# Reshaping a nanobody against a DUF4288 protein

Our target is a DUF4288 domain-containing protein from Blastopirellula.

Target sequence: MSDPSTYFLMVELKPTADSAFNPEEVSGIFTHCFAPTGDFYEAVKMCEAAVAEQKLELVNIEWCILFDTFDWTPEDQAVHSKLRQKSIRTGEVCFGDMITWGDEDEEE

Starting nanobody, numbered sequentially along the chain: EVQLVESGGGLVKPGGSLRLSCAASGFTSPIITMAWFRQAPGKEREFVSAIDILGVTQYVDSVKGRFTISRDNAKNSLYLQMNSLRAEDTAVYYCAALRPNRRRNERYKYWGQGTLVTVSS

Backbone model:
Amino acid sequence: MSDPSTYFLMVELKPTADSAFNPEEVSGIFTHCFAPTGDFYEAVKMCEAAVAEQKLELVNIEWCILFDTFDWTPEDQAVHSKLRQKSIRTGEVCFGDMITWGDEDEEE
Amino acid sequence: EVQLVESGGGLVKPGGSLRLSCAASGFTSPIITMAWFRQAPGKEREFVSAIDILGVTQYVDSVKGRFTISRDNAKNSLYLQMNSLRAEDTAVYYCAALRPNRRRNERYKYWGQGTLVTVSS
């Protein structure tokens, strides 16, 4: 059984007022996600729609590359395969762990 | 204000090991990707390894299985464990950081001054 093509994305997001994140405390969010399609343009559109559905704003796509062409270490591939399989199974964009950051730190 | 400072370079015999460190300071937001590059005399600077803020790594083929990149997000520190060193690994090693510039598409905007690794008998 062959695996469907999927795109692996790394994205920067930011919260809106309606999101699960408080935009007064969270200035940005980084995450990986998978889009269950073999078409690059469709992967980008699916990601944009999934981000909007979560009431988040897509700030930047750092990369968008086919899972099979990304130069994985075995360890990273094993870690990310579970999320990829969920994306394939559901037909939806699936987001991984999110790292948030705020802008409360003072500059010199 | 923004600084990347490498350390850990030195002279080592073939087959030996070194661990490089890079301390980043002056950043007010998370560093998306940190990387190691190297430059041998008379050659262009080449990519060695990168690690993103979520822990995904990449390596140039010539170092796969011998070098391990890691980072500490809380300290903005980057590391390169170099094992099974070869003469061809001799170079100045540079730490680089991709800082989010929401108005620009620059990949590696910030660079350290380098640390020399010499692999020789």

Every structure and binding effect we discuss is a computed prediction, and none has been tested by experiment.

## Variant 1

Introduced into the binder, Ile32Met+Leu54Ser+Thr57Asn gives a predicted affinity far below that of the starting design, our first reference. Consider what we give up. Ile32 in CDR1 rests on target Phe30 and Glu62. In CDR2, Leu54 nestles among target Met10, Thr31, His32 and Ile99, while Thr57 hydrogen-bonds to target Asp76. A small, polar serine probably fills leucine's place poorly, but the variant has no reliable pose to inspect.

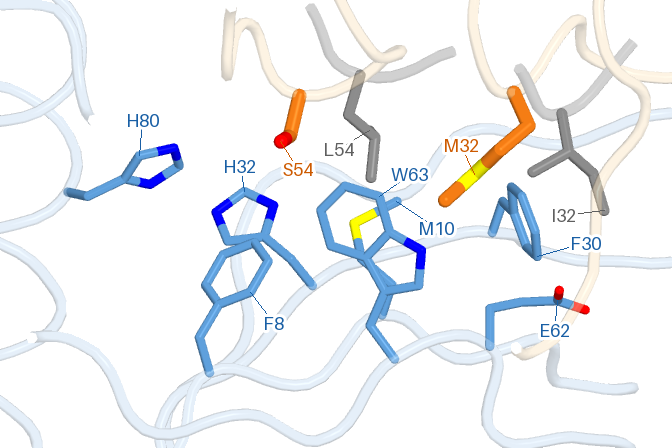
Leu54Ser and Ile32Met near target Met10, Phe30 and His32, with old side chains gray, new ones orange and target residues blue. In every panel, a dashed line is a polar contact in that particular model; some don't hold up in repeat predictions, and the text doesn't count them.

## Variant 2

In the Asp52Asn+Leu54Tyr+Gly55Lys+Val56Tyr variant, predicted recognition of the target is much poorer than in the reference. There, Asp52 hydrogen-bonds to target His32, and Val56 leans on target His32 and Phe70. Two aromatic rings and a lysine may overcrowd this CDR2 turn, although the model cannot place the mutant with confidence.

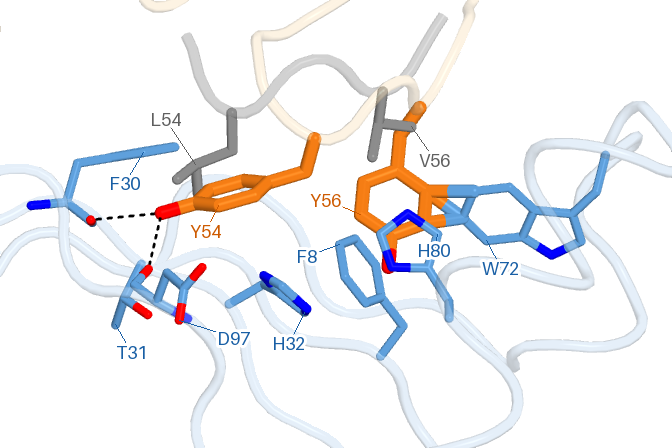
Leu54Tyr and Val56Tyr beside target Phe30, His32 and Trp72.

## Variant 3

The model suggests that Asp52Arg+Leu54Tyr+Tyr59Arg leaves affinity far lower than before. Within CDR2, we reverse a charge beside target His32 and Trp63, enlarge the leucine again, and remove a ring that lies against target Thr73. No dependable complex emerges, so we cannot divide the blame.

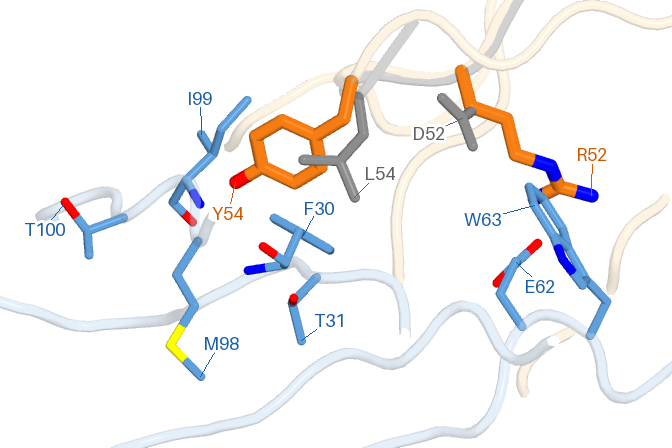
Leu54Tyr and Asp52Arg, laid onto the reference pose, near target Phe30, Trp63 and Ile99.

## Variant 4

The Ile32Leu+Asp52Glu variant's affinity is predicted to rise above the reference. Leu32 keeps the same target partners, Phe30 and Glu62. Glu52 preserves the negative charge, the hydrogen bond to target His32 and the contact with Trp63, and now also reaches target Met10. That extra methylene may improve the fit, even as binder Pro30 slips off target Phe30 and binder Gln58 off target Phe70. We carry both mutations forward in our new reference.

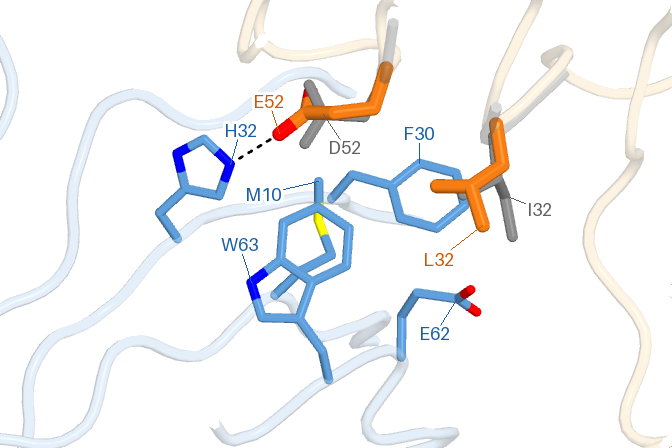
Asp52Glu and Ile32Leu with target Met10, Phe30, His32, Glu62 and Trp63.

## Variant 5

For binding to the target, Pro30Phe+Glu52Trp+Arg104Tyr is predicted to be very harmful. Each loop has a contact at stake: Pro30 with target Trp101, Glu52 with target His32, and Arg104, in CDR3, with target Asn60. Tryptophan is bulky and lacks glutamate's hydrogen-bond-accepting carboxylate, which makes it a suspect, but we have no trustworthy pose to confirm that.

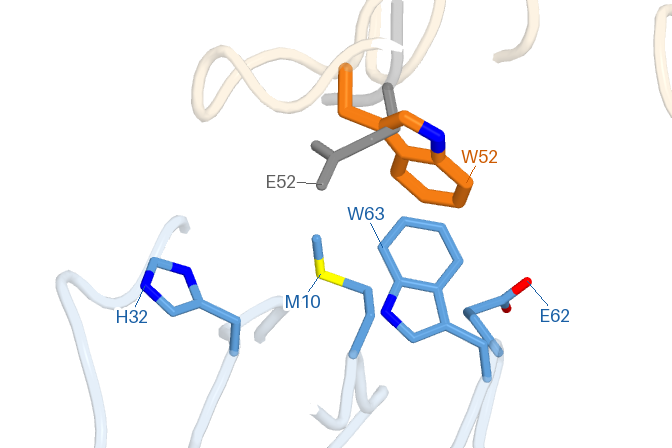
Glu52Trp among target Met10, His32, Glu62 and Trp63.

## Variant 6

Introduced into the binder, Leu54Glu+Thr57Arg+Leu98Asn+Arg102Met severely compromises the modeled affinity, and the binder's placement becomes uncertain. Leu98 and Arg102 have no stable target partners in the reference, so our attention goes to CDR2. Burying a carboxylate where Leu54 meets target Met10, Phe30 and Ile99 would probably be costly.

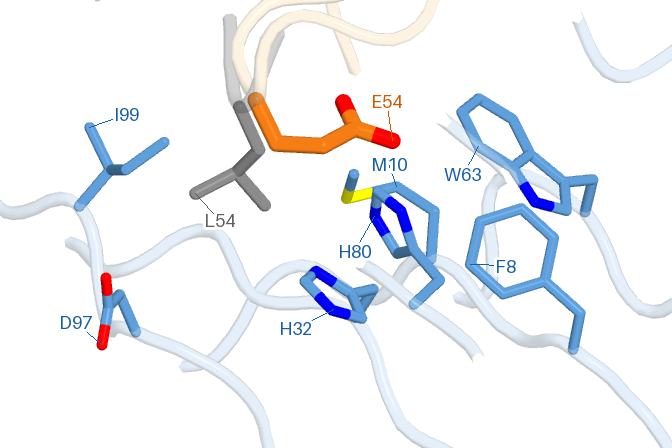
Leu54Glu near target Met10, His32 and Ile99.

## Variant 7

In the Pro30Leu+Leu32Ile+Ile53Leu+Leu98Glu variant, computed recognition is poorer than in the reference. Notice that new contacts do appear: Leu30 adds target Phe30, and both Ile32 and Leu53 reach target Met10. Meanwhile, Glu52 loses that methionine, position 32 loses target Glu62, and the new Glu98 sits near that same acid. Repulsion may contribute in this pose, as may the loss of proline's rigidity.

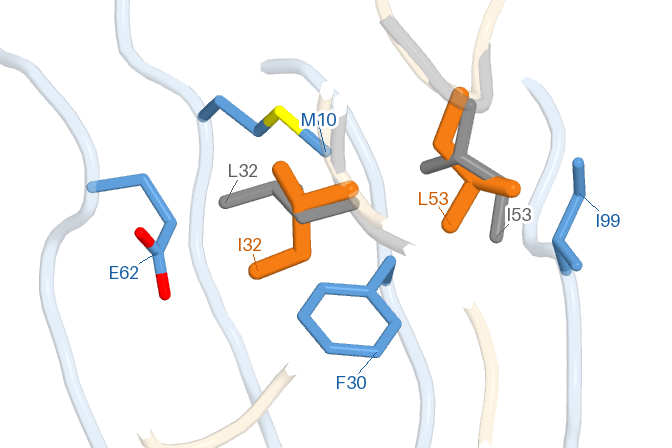
Ile53Leu and Leu32Ile with target Met10, Phe30, Glu62 and Ile99.

## Variant 8

The model suggests that Ser29Arg+Pro100Arg+Tyr108Thr leaves affinity higher than before. Where Ser29 in CDR1 has no lasting contact, Arg29 forms a salt bridge with target Glu12 and lies against target Trp101. Arginine suits such a spot, with a charged tip for the acid and a long stem for the ring. In CDR3, Arg100 gives up proline's contact with target Phe30 and only grazes Asn60 and Glu62, while binder Thr108 stays unengaged. Arg29 is the likeliest contributor, though it is not tested alone. All three enter the reference.

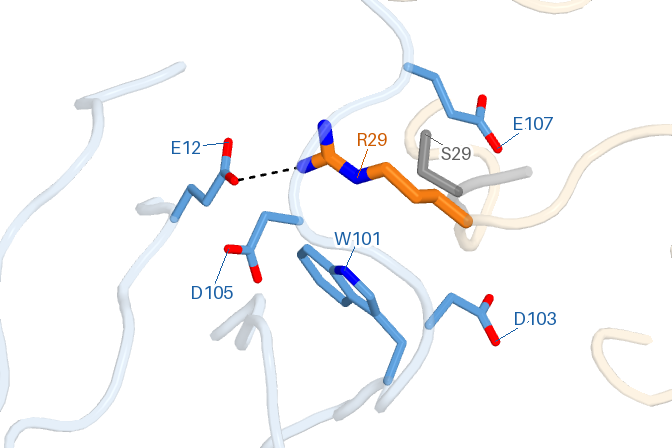
Ser29Arg near target Glu12 and Trp101.

## Variant 9

The Pro30Tyr+Leu54Tyr+Arg99Leu+Arg100Lys variant's affinity is expected to sink far below the reference. The two arginines make little contact to begin with, whereas Pro30 sits on target Trp101 and Leu54 against target Met10 and Ile99. Once again, tyrosine at 54 accompanies an unresolved pose, which suggests that its ring does not fit.

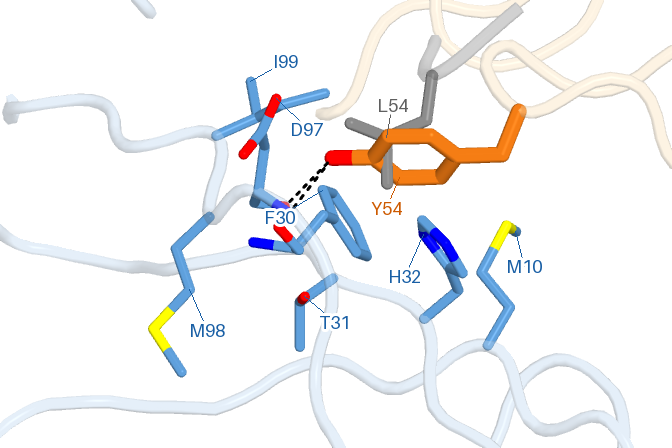
Leu54Tyr beside target Met10, Thr31, His32 and Ile99.

## Variant 10

For binding, Arg29Ser+Leu32Val+Glu52Asp+Val56Gly is computed to be very damaging, and no convincing pose remains. Here every side chain shrinks. Serine cannot form the salt bridge to target Glu12, and glycine offers nothing to target His32, Phe70, Trp72 and His80, which surround Val56 in the reference. We probably lose charge pairing and packing together.

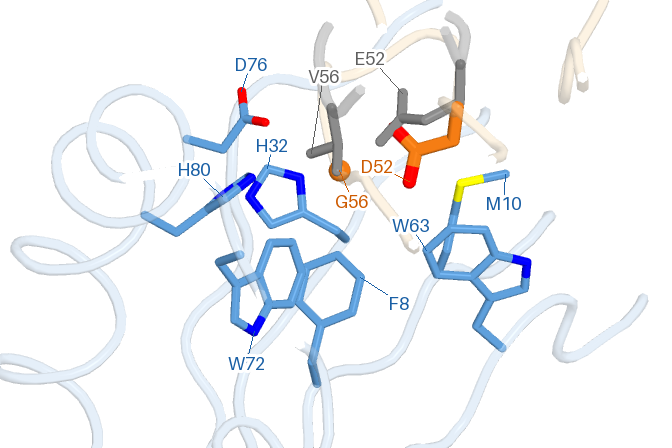
Val56Gly and Glu52Asp near target His32, Trp63, Trp72 and His80.

## Variant 11

Introduced into the binder, Glu52Trp+Val56Arg+Thr57Lys+Arg102Tyr sharply reduces predicted affinity. Now we add bulk and charge to CDR2, replacing the side chains that hydrogen-bond to target His32 and Asp76 and putting arginine where valine meets aromatic rings. Crowding is plausible, but the modeled complex is too uncertain to show it.

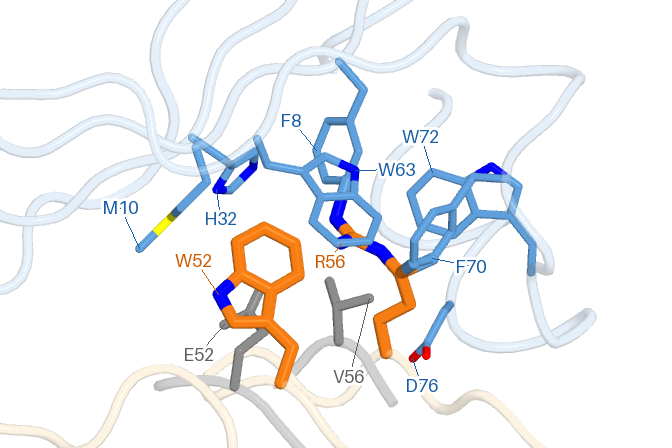
Val56Arg and Glu52Trp among target His32, Trp63, Phe70 and Trp72.

## Variant 12

In the Leu32Ile+Thr33Ile+Ile53Leu+Arg99Gly variant, predicted recognition improves over the reference. Ile33 in CDR1 brings a hydrophobic side chain against target Trp63, where threonine makes no consistent contact, and binder Pro30 regains target Phe30. However, Ile32 loses target Met10 and Phe30, Leu53 loses target Ile99, and binder position 99 remains without a partner. The contacts therefore explain the gain only partly. We keep all four mutations, including two that were in the losing variant 7.

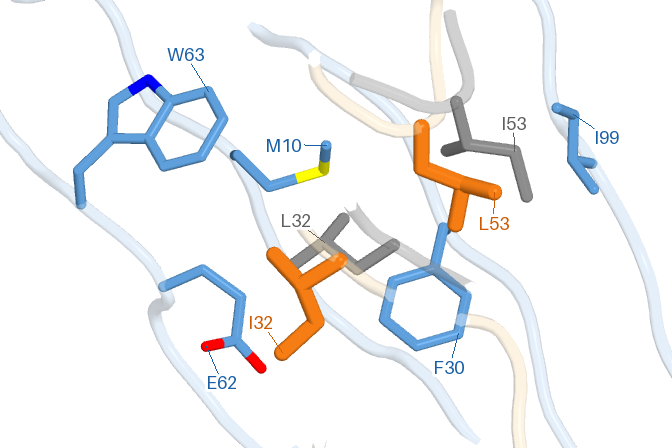
Leu32Ile and Ile53Leu with target Met10, Phe30, Glu62, Trp63 and Ile99.

## Variant 13

The model suggests that Val56Ile+Leu98Glu+Asn101Tyr leaves affinity higher than before. In the current reference, Val56 touches target Phe70 and Trp72. Isoleucine, one carbon larger, also reaches target Phe8, His32, Asp76 and His80, apparently filling this aromatic pocket better.

Neither Glu98 nor Tyr101 engages the target steadily, though either might act through the shape of CDR3. Elsewhere, Arg29 and Arg103 gain salt bridges to target Glu106 and Glu12, respectively, and Glu52 recovers target Met10. Binder Gln58 lets go of target Phe70, and Lys64 of target Asp71. This variant becomes our reference.

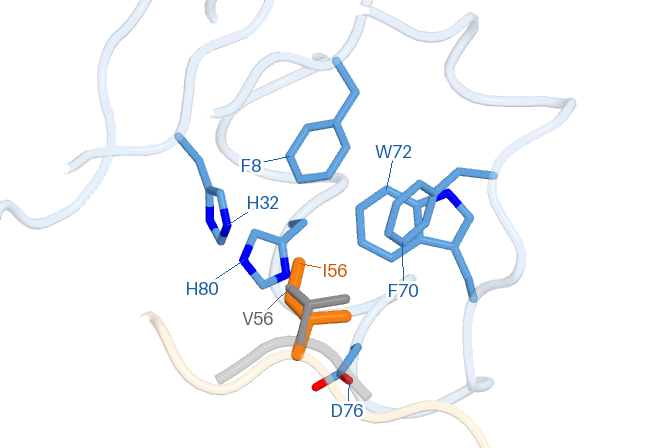
Val56Ile among target Phe8, His32, Phe70, Trp72, Asp76 and His80.

## Variant 14

The Thr57Arg+Tyr59Trp+Arg102Ile+Arg107Phe variant's computed affinity falls far below the reference. Arg57 keeps the backbone hydrogen bond to target Asp76 and even adds a salt bridge to Glu75. But Trp59 loses target Thr73, and Phe107 forfeits both the salt bridge to target Glu62 and the hydrogen bond to its backbone. Arg29 also releases target Glu106. The new charge pair seems unable to repay those losses.

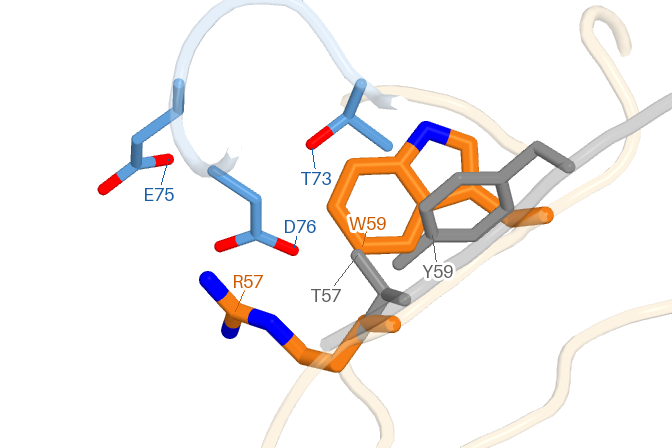
Thr57Arg and Tyr59Trp beside target Thr73, Glu75 and Asp76.

## Variant 15

For binding to the target, Arg29Ser+Arg100Lys is predicted to be strongly detrimental. Ser29 touches target Trp101 but cannot replace the salt bridges to Glu12 and Glu106. Lys100 abandons target Asn60 and Glu62 for Glu12, while binder Arg103 loses its own bridge to that acid. Keeping a positive charge, you see, need not keep the same partners.

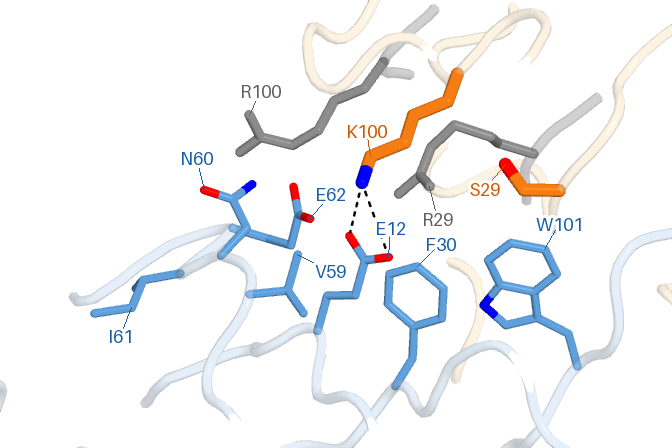
Arg29Ser and Arg100Lys with target Glu12, Asn60, Glu62 and Trp101.

## Variant 16

Introduced into the binder, Pro30Leu+Arg102Asn+Arg104Tyr gives a much weaker modeled affinity. Leu30 still meets target Phe30 and Trp101, yet its neighbor Arg29 loses its salt bridges. Tyr104 gives up the pairing with target Glu108, and Asn102 no longer brushes that acidic tail. Although Arg100 gains a bridge to target Glu12, the overall charge match probably suffers.

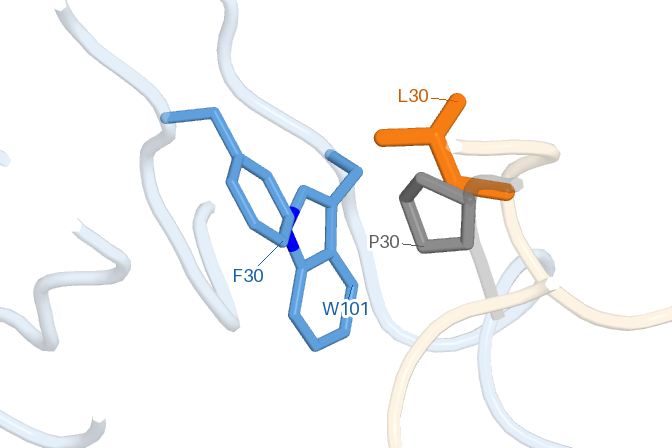
Pro30Leu against target Phe30 and Trp101.

## Variant 17

In the Leu53Ile+Ile56Val+Arg100Pro variant, predicted recognition is far poorer than in the reference. All three mutations restore starting residues. Ile53 holds on to target Phe30, but Val56 withdraws from target Phe8, Trp72 and Asp76, and Pro100 trades the bridge to target Glu62 for contact with Phe30. Binder Arg29 and Arg103 also lose salt bridges, though Lys64 regains its own. Looser packing and poorer charge pairing may both contribute.

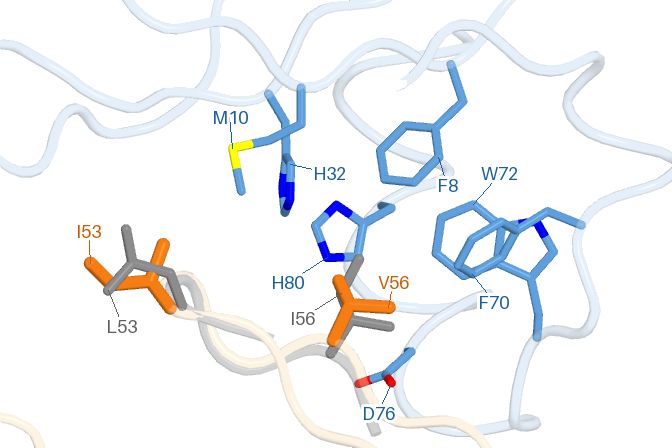
Ile56Val and Leu53Ile near target Phe8, Met10, Phe70 and Trp72.

## Variant 18

The model suggests that Pro30Val+Arg100Tyr+Arg107Asn leaves affinity much lower than before. Val30 retains proline's contacts, but we remove both arginines that pair with target Glu62. Tyr100 merely skims the surface, Asn107 finds no regular partner, and Arg29 parts from target Glu106. Neutral side chains appear to serve this acidic patch poorly.

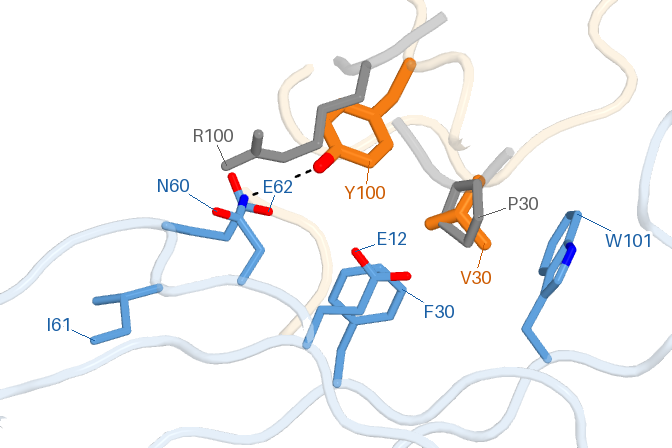
Arg100Tyr and Pro30Val with target Phe30, Asn60, Glu62 and Trp101.

## Variant 19

The Pro30Leu+Gly55Ser variant's affinity is expected to drop far below the reference. The local contacts do not explain this: Leu30 still rests on target Phe30 and Trp101, and Ser55, like glycine, hardly reaches target Asp76. Farther away, Ile32, Glu52 and Arg103 lose interactions with target Glu62, Met10 and Glu12, respectively, while Leu53 picks up that methionine. Proline restricts a backbone and glycine permits unusual turns, so altered loop shapes may be responsible. The reference stands.

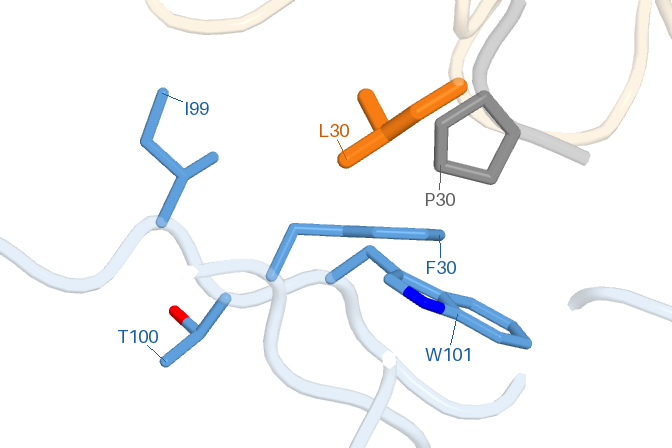
Pro30Leu near target Phe30, Ile99 and Trp101.

## What this target wants from a binder

Our best design is variant 13, predicted to bind far better than the start. It carries Ser29Arg+Thr33Ile+Asp52Glu+Ile53Leu+Val56Ile+Leu98Glu+Arg99Gly+Pro100Arg+Asn101Tyr+Tyr108Thr, and its interface is modeled with confidence.

Final sequence: EVQLVESGGGLVKPGGSLRLSCAASGFTRPIIIMAWFRQAPGKEREFVSAIELLGITQYVDSVKGRFTISRDNAKNSLYLQMNSLRAEDTAVYYCAAEGRYRRRNERTKYWGQGTLVTVSS

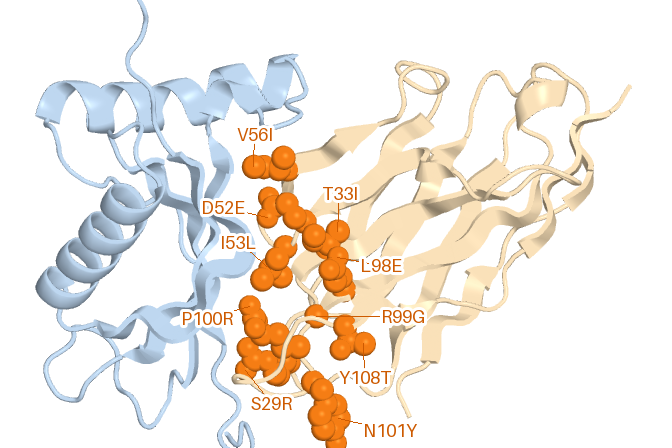
The whole final complex, with the target pale blue, the binder pale orange and side chains that differ from the start as orange spheres.

So what do the predictions favor? First, medium-sized aliphatic side chains against the target's strands: Ile32 and Leu53 on target Phe30, Leu54 against target Met10 and Ile99, and Ile56 in the neighboring aromatic pocket. Beside them, Glu52 hydrogen-bonds to target His32, the Thr57 backbone holds target Asp76, and Tyr59 covers target Thr73.

Second, they favor arginines that reach particular target glutamates: Arg29 for Glu12 and Glu106, Arg103 for Glu12, Arg104 for Glu108, and Arg100 and Arg107 for Glu62.

They disfavor stripping away those arginines, putting large aromatic or basic residues into binder positions 52 to 57, and making position 54 polar. Every variant that replaces Pro30 or Gly55 also fares worse. Because the mutations always come in groups, each preference is an inference, but together they point to snug hydrophobic packing, preserved loop turns and well-placed arginines around the edge.